Ranking minibinder variants against dihydroneopterin aldolase

The target is 7,8-dihydroneopterin aldolase from Brevundimonas, an enzyme of folate biosynthesis.

Target sequence: MRFERLDVFVRGLEVEAGIGVYDHEQGRLQRLVIDVTLALEPRPIEKLGDTINYETVAEAAHAIAAEGHVGLVETFAERLARACLEDGRVRRATVRIEKPGALNAVAAPGCEIVLAR

The starting binder, a helical design of 74 residues: SPAARAARRRYQMKMRRLTRAMQRFERRSQQLLVASQGDPESLEAVQRNIRNGGEAAQRMGEHMVEQYEEDLRQ

Computed backbone of the complex, before any changes:
């Protein structure tokens, strides 16, 4: 018997960020809703050092938002995925971002990327 | 030792990057606060951004120190 899969995830992370390429989006913050899934090396977890502290995902997302305006949600998602992959235990990062209320008649437009080492 | 020097260089480079990022964050935060005057909803969003960004930067700095200390023990 062996572990086939080990994922750690954060769902529903809310971040206030400067985002968007249109003139009306400049100079203000929008709420992003972010889901992140990190694929780790499959193995038993016996201690804290065997897994990822999911709070570091939130820290990375808030740091990106703090650094300045990002033109595309795709760019934000890529930067977050790359930040998560800096931890060598992470083999793949899946980042999904939604902009609730950004389009009429649409609950939330957004993107999802998958970045792997 | 070569290993200790390499660990110190990595730490110093990461801390310099964080310091520069904090300087940009402080300047941007002041601009956002000014731009949000007169709009309570915008002000609250800016205050959340500032608080969360500052806490993230502090935790990143703490993680860098911990990693450096661990590197020196090896």

The site spans a target helix running from about Glu55 to Glu67, the loop after it, and a neighboring patch around Glu16, Arg28 and Leu29. All structures and binding changes here are computed predictions, unconfirmed by measurement. Each variant makes substitutions in the binder and is compared with the current lead, initially the starting design.

Q: Binder Phe25 rests on target Ala66, and binder Asn52 on target His62. If we introduce F25Y and N52D, should we expect an improvement?

A: No, expect a large decline. The variant has no reliable predicted placement on the target. The added hydroxyl or the new negative charge near an acidic helix could be responsible, but their effects cannot be separated.

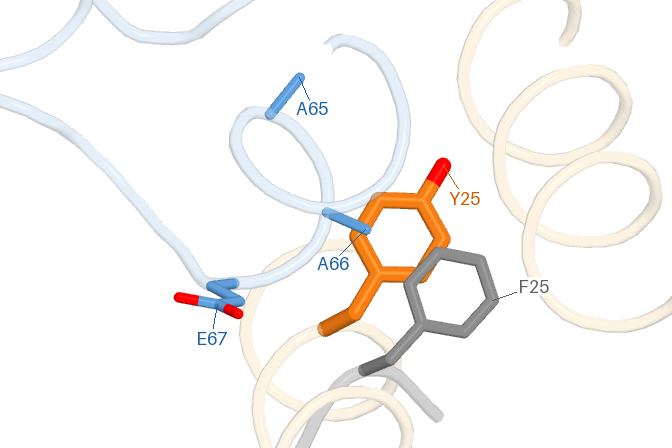
F25Y beside target Ala65, Ala66 and Glu67, with the old side chain gray, the new one orange and target residues blue. Only one of the repeated predictions is pictured each time, with dashes for its possible hydrogen bonds; only those that persist from model to model count as bonds in the text.

Q: Binder Ala56, in the second helix, sits against target Glu59. How does A56K change predicted affinity?

A: It probably lowers it sharply, and no convincing complex emerges. Lysine beside glutamate looks attractive on paper, but the helices may lie too close here to admit a long side chain.

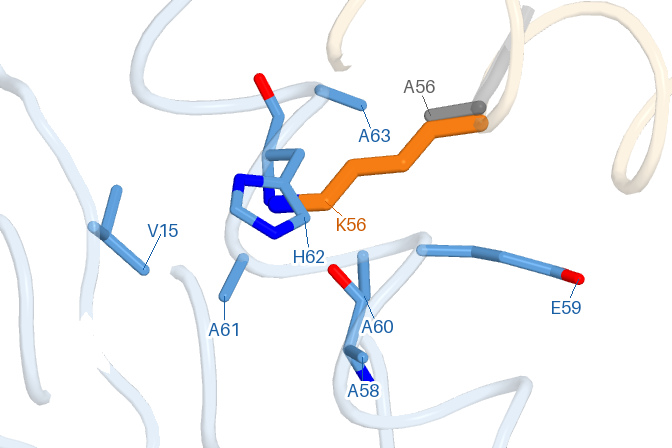
A56K laid onto the earlier design's pose, near target Glu59, His62 and Ala63.

Q: Binder Ala45 touches target Glu16, while binder Ala56 meets target Glu59. Is it true that A45S with A56L would leave binding unaffected?

A: No, predicted binding drops steeply, and the binder's position becomes uncertain. Leucine is uncharged, so bulk at 56 is a plausible link to the lysine result, although the serine may contribute.

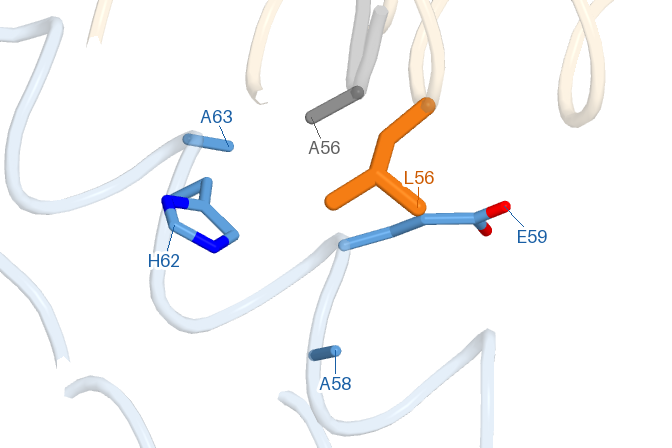
A56L among target Ala58, Glu59, His62 and Ala63.

Q: Binder His63 only grazes target Thr56 and Glu59. Does the H63S variant still hold on as well?

A: Yes, about as well in the prediction. Serine makes no lasting contact, while binder Ala56 gains packing against target His62 and Ala63. The histidine seems dispensable, but the current lead stays.

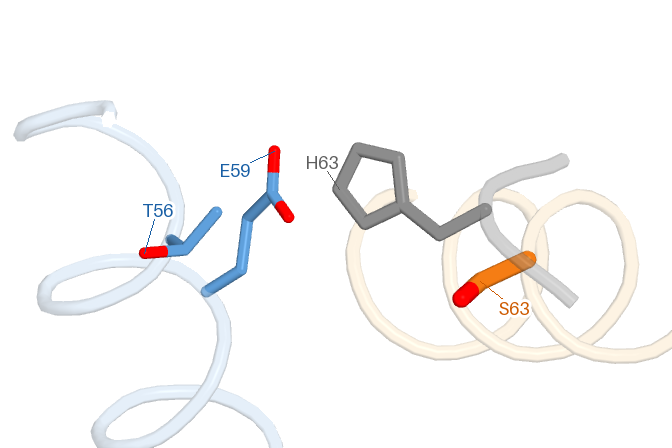
H63S near target Thr56 and Glu59.

Q: Binder Arg28, in the first helix, hydrogen bonds to the backbone of target Ala65 and lies against Gly68. Binder Ala56 touches target Glu59. What do R28T and A56D do to affinity?

A: They are predicted to reduce it greatly, leaving no dependable bound structure. Threonine probably lacks arginine's reach, and aspartate would put negative charge beside a target glutamate. Either could matter.

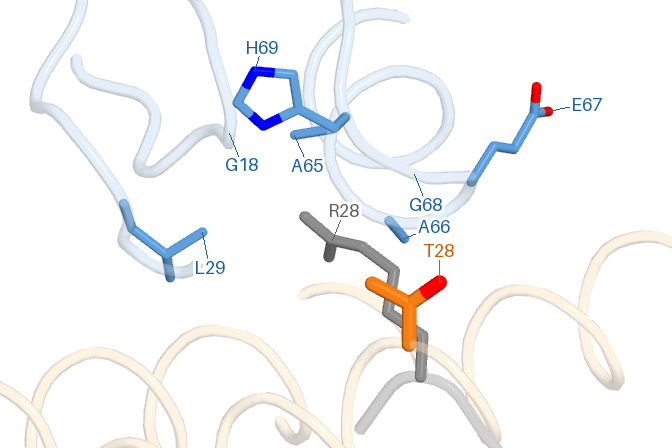
R28T laid onto the earlier design's pose, near target Ala65, Gly68 and His69.

Q: Binder Asn52 leans on target His62. If we introduce N52T alone, should we expect an improvement?

A: No, expect a decline. The placement is too uncertain for contacts to explain it. Threonine branches close to the backbone and suits helices only modestly, a cost that may depend on the rest of the design.

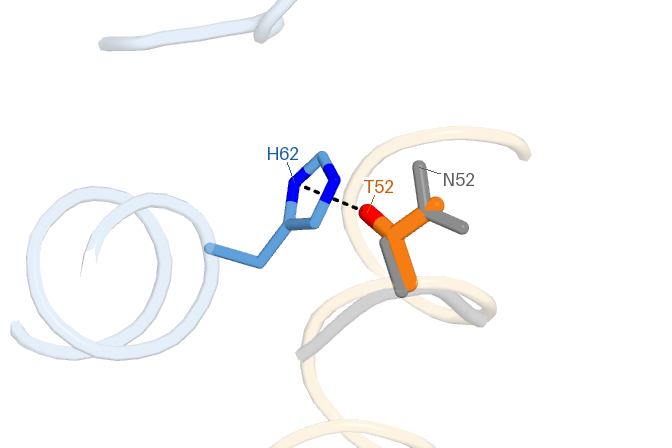
N52T beside target His62.

Q: Binder Ser42, early in the second helix, has no persistent contact with the target. How does S42Q change predicted affinity?

A: It probably raises it a great deal. Gln42 lies against target Arg28 and hydrogen bonds to the backbone of target Leu29. Binder Asp39 also gains a salt bridge to target Arg28, and binder Ala45 now touches target Leu29. Glutamine apparently spans a gap that serine cannot, securing this end of the binder to the target loop. S42Q is carried forward in the current lead.

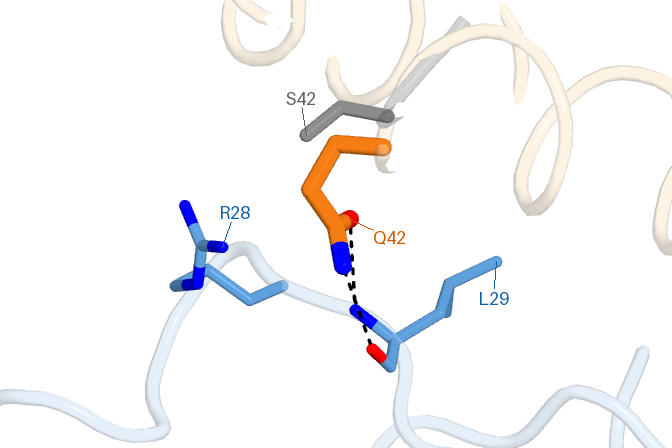
S42Q with target Arg28 and Leu29.

Q: Binder Phe25 contacts target Ala66, and binder Ala45 contacts target Glu16 and Leu29. Would F25A with A45W leave binding unaffected?

A: No, binding is predicted to rise, and both substitutions join the current lead. Ala25 still touches target Ala66, while Trp45 keeps the old partners and extends to target Gln30 and Arg31. Binder Arg24 gains a salt bridge to target Glu67, and binder Asn49 a hydrogen bond to the backbone of target Ala65. The broad ring covers more surface and the alanine may let the first helix settle closer, but neither is tested alone.

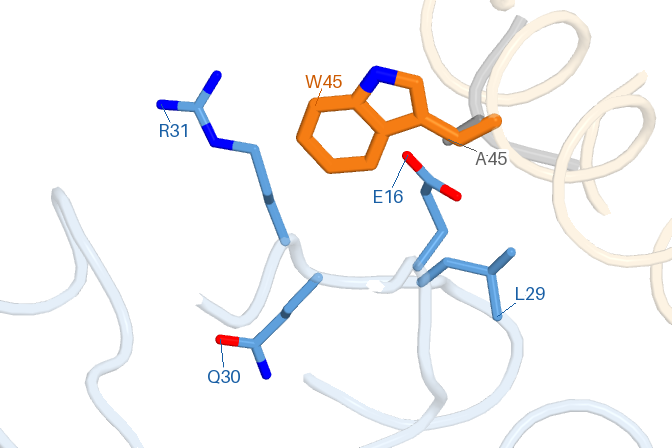
A45W with target Glu16, Leu29, Gln30 and Arg31.

Q: Binder Gln42 engages target Arg28 and the Leu29 backbone, and binder Asn52 touches target His62. Does a variant with Q42W and N52Q hold on as well?

A: No, it is predicted to hold on far less well, with no trustworthy docked arrangement. Tryptophan probably cannot reproduce glutamine's fit against the loop, though the longer side chain at 52 may share the blame.

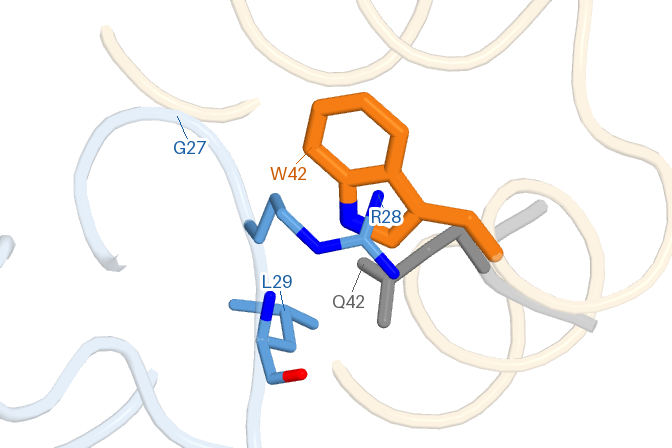
Q42W laid onto the earlier design's pose, near target Gly27, Arg28 and Leu29.

Q: Binder Arg28 now lies against target Gly68 and His69, hydrogen bonding to the latter. Binder Asn49 bonds to the target backbone at Glu16 and Ala65 and touches Leu29. What do R28Y and N49Q do to affinity?

A: They reduce predicted affinity severely. Tyr28 touches only target Gly68, and Gln49 has no stable partner. Packing between binder Trp45 and target Gln30 disappears, as does that between binder Arg48 and target Glu16, along with the salt bridge from binder Arg59 to target Glu55. Such scattered losses suggest that the whole binder shifts.

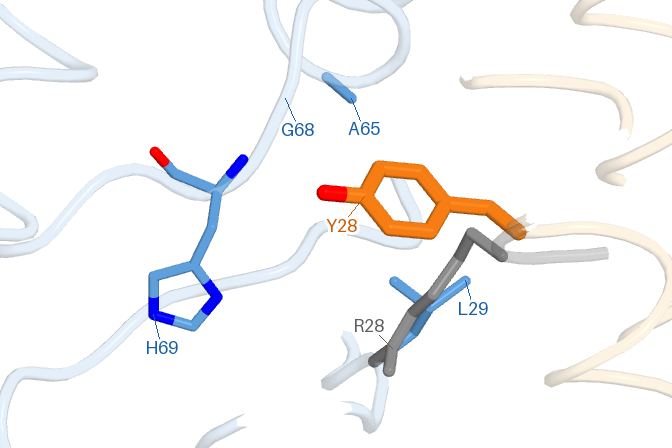
R28Y near target Leu29, Ala65, Gly68 and His69, with the old binder laid onto the new pose.

Q: Binder Arg28 meets target Gly68 and His69, and binder Trp45 covers target Glu16, Leu29, Gln30 and Arg31. If we introduce R28Y with W45F, should we expect an improvement?

A: Yes, improvement is expected, and this becomes the current lead. Tyr28 lies along the target from Ala66 through His69. Phe45 keeps tryptophan's partners except target Gln30, and binder Ala35 reaches target Gly27. A flat ring plausibly suits the exposed backbone around a glycine, although the credit belongs to the pair. The previous decline now seems more likely to involve Gln49, or its combination with Trp45, than tyrosine itself.

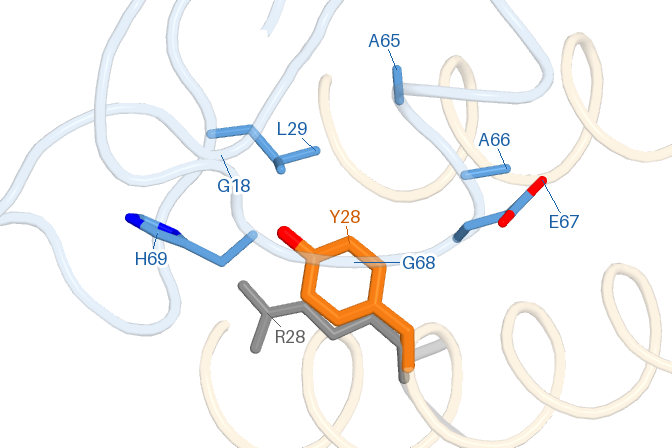
R28Y with target Ala66, Glu67, Gly68 and His69.

Q: Binder Asn52 touches target His62, while binder Arg59 forms a salt bridge to target Glu55 and rests on target Glu59. How do N52L and R59Q change predicted affinity?

A: They probably leave it unchanged, so neither is kept. Leu52 still meets target His62, and binder Gln59 retains the packing without the salt bridge. That charge pair may be worth little, or leucine may offset its loss.

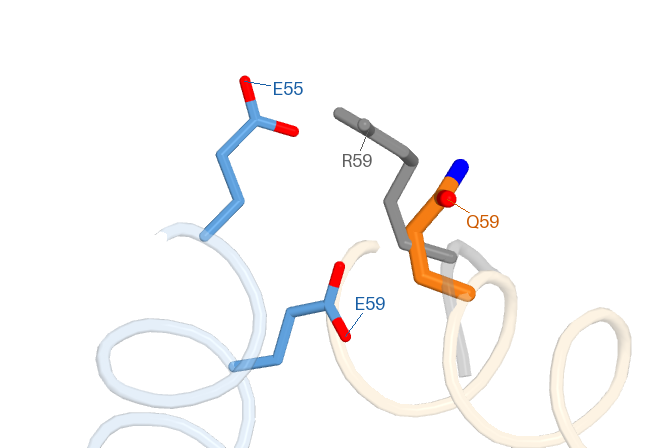
R59Q beside target Glu55 and Glu59.

Q: Binder Phe45 covers target Glu16, Leu29 and Arg31, and binder Asn49 bonds to the target backbone at Glu16 and Ala65. Is it true that F45A with N49Q would leave binding unaffected?

A: Yes, predicted binding is essentially unaffected, and the current lead stays. Ala45 loses only target Arg31. Gln49 keeps the bond to target Ala65 and lies against Glu16 and Leu29, while binder Leu32 gains contact with target Gly27. Glutamine can therefore fit at 49, perhaps because a small residue one turn away leaves it room.

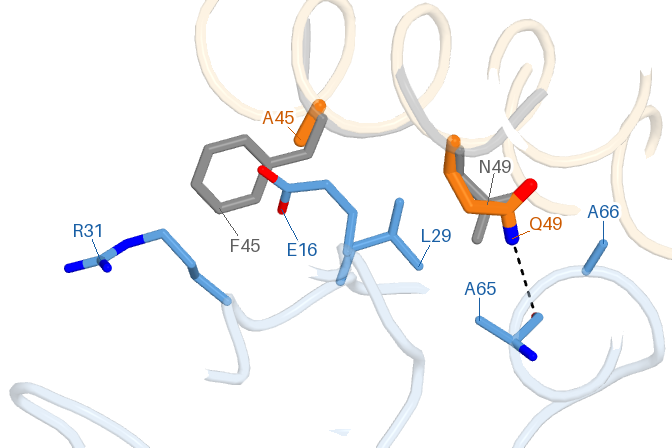
N49Q and F45A with target Glu16, Leu29, Arg31 and Ala65.

Q: Binder Phe45 has those same partners, and binder Asn52 touches target His62. Does a variant with F45A and N52T hold on as well?

A: Yes, just as well by prediction, so the current lead stands. Ala45 contacts target Glu16 and Leu29, and Thr52 contacts target His62. N52T sets the starting design back, so its cost appears to depend on context, with a better anchored binder perhaps absorbing it.

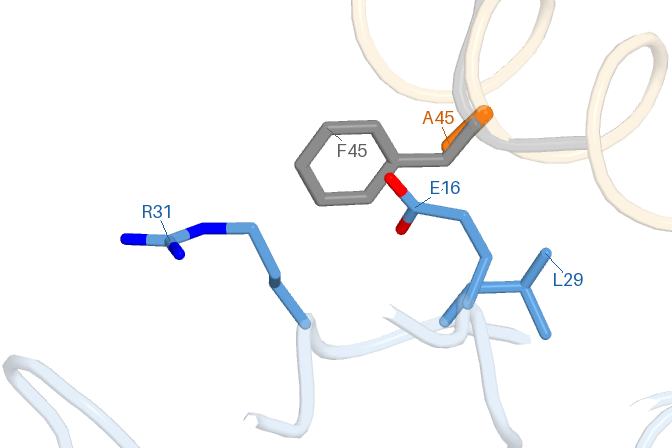
F45A with target Glu16, Leu29 and Arg31.

Q: Binder Gln42 rests on target Arg28 and bonds to the Leu29 backbone, while binder Asn49 links the target backbone at Glu16 and Ala65. What do Q42R and N49Q do to affinity?

A: They cut predicted affinity sharply. Arg42 bonds to the backbone of target Gly27 instead and presses its positive charge close to target Arg28, which loses its salt bridge with binder Asp39. Gln49 keeps its bond to target Ala65 but not Glu16. Repulsion is a likely cause, though Gln49 also has a bulky neighbor at 45 again.

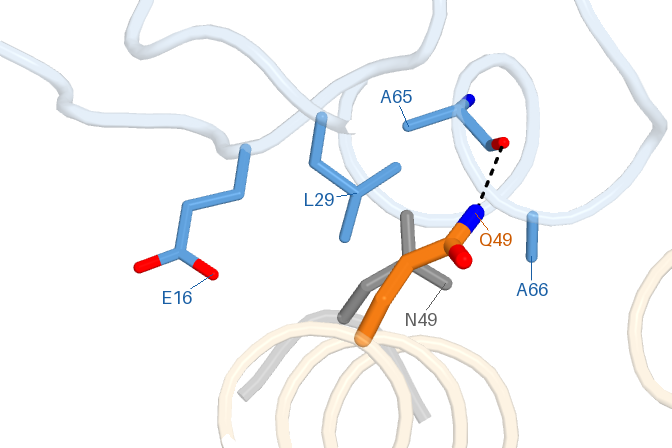
N49Q with target Glu16, Leu29, Ala65 and Ala66.

Q: Binder Thr19, in the first helix, makes no regular target contact, and binder Phe45 covers target Glu16, Leu29 and Arg31. If we introduce T19V and F45A, should we expect an improvement?

A: No, expect no meaningful change, and neither is kept. Val19 also stays out of the interface, while Ala45 retains target Glu16 and Leu29. Once more, the ring's reach to target Arg31 seems to add little.

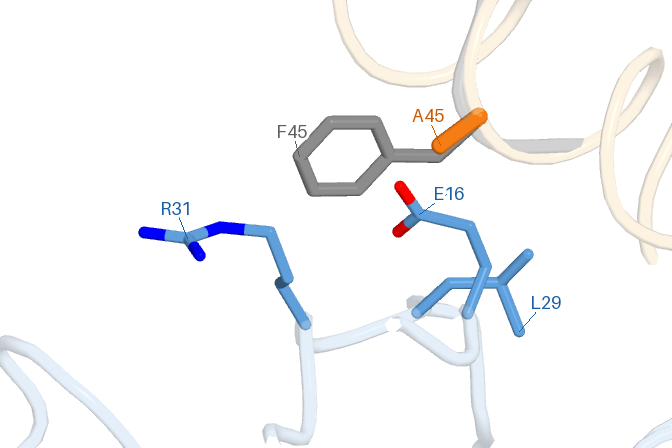
F45A beside target Glu16, Leu29 and Arg31.

The best design overall carries F25A, R28Y, S42Q and A45F relative to the start. It ranks far above the starting design, and its interface is predicted with confidence.

Final sequence: SPAARAARRRYQMKMRRLTRAMQRAERYSQQLLVASQGDPEQLEFVQRNIRNGGEAAQRMGEHMVEQYEEDLRQ

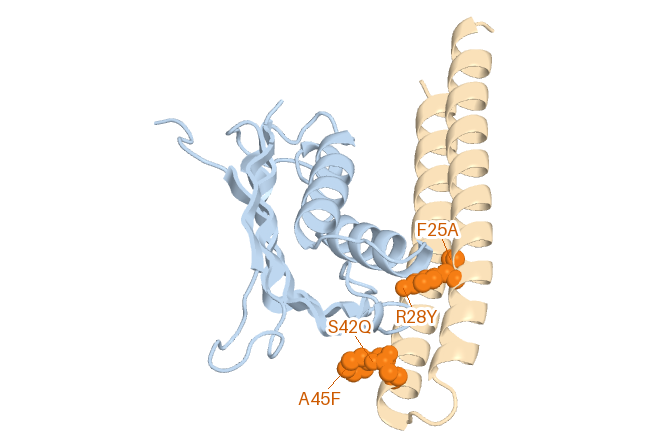
The whole final complex, with the target pale blue, the binder pale orange and side chains that differ from the start as orange spheres.

So what does this target want? The predictions most clearly favor glutamine at binder position 42, a neutral side chain long enough to hydrogen bond to the backbone of target Leu29, with binder Asp39 pairing with target Arg28 nearby. Variants carrying tryptophan or arginine at 42 fare badly, though each includes a second substitution.

On the first helix, the favored combination has a small residue at 25 against target Ala66 and tyrosine at 28 along target Ala66 to His69. On the second, Asn49 links separate stretches of target backbone and is the safer choice, since glutamine is tolerated there only alongside Ala45. Position 45 covers target Glu16 and Leu29, where alanine appears to serve about as well as phenylalanine in the final setting.

Facing the target's acidic helix, the predictions favor keeping binder Ala56 small, as every variant with a larger residue there ranks far lower, whatever its charge. Binder position 52, against target His62, is sensitive in the starting design but accepts leucine or threonine in later combinations, and binder positions 19, 59 and 63 tolerate the changes tried. The main things to avoid are bulk at 56, a large ring or positive charge at 42, and a longer side chain at 49 beside an aromatic one at 45.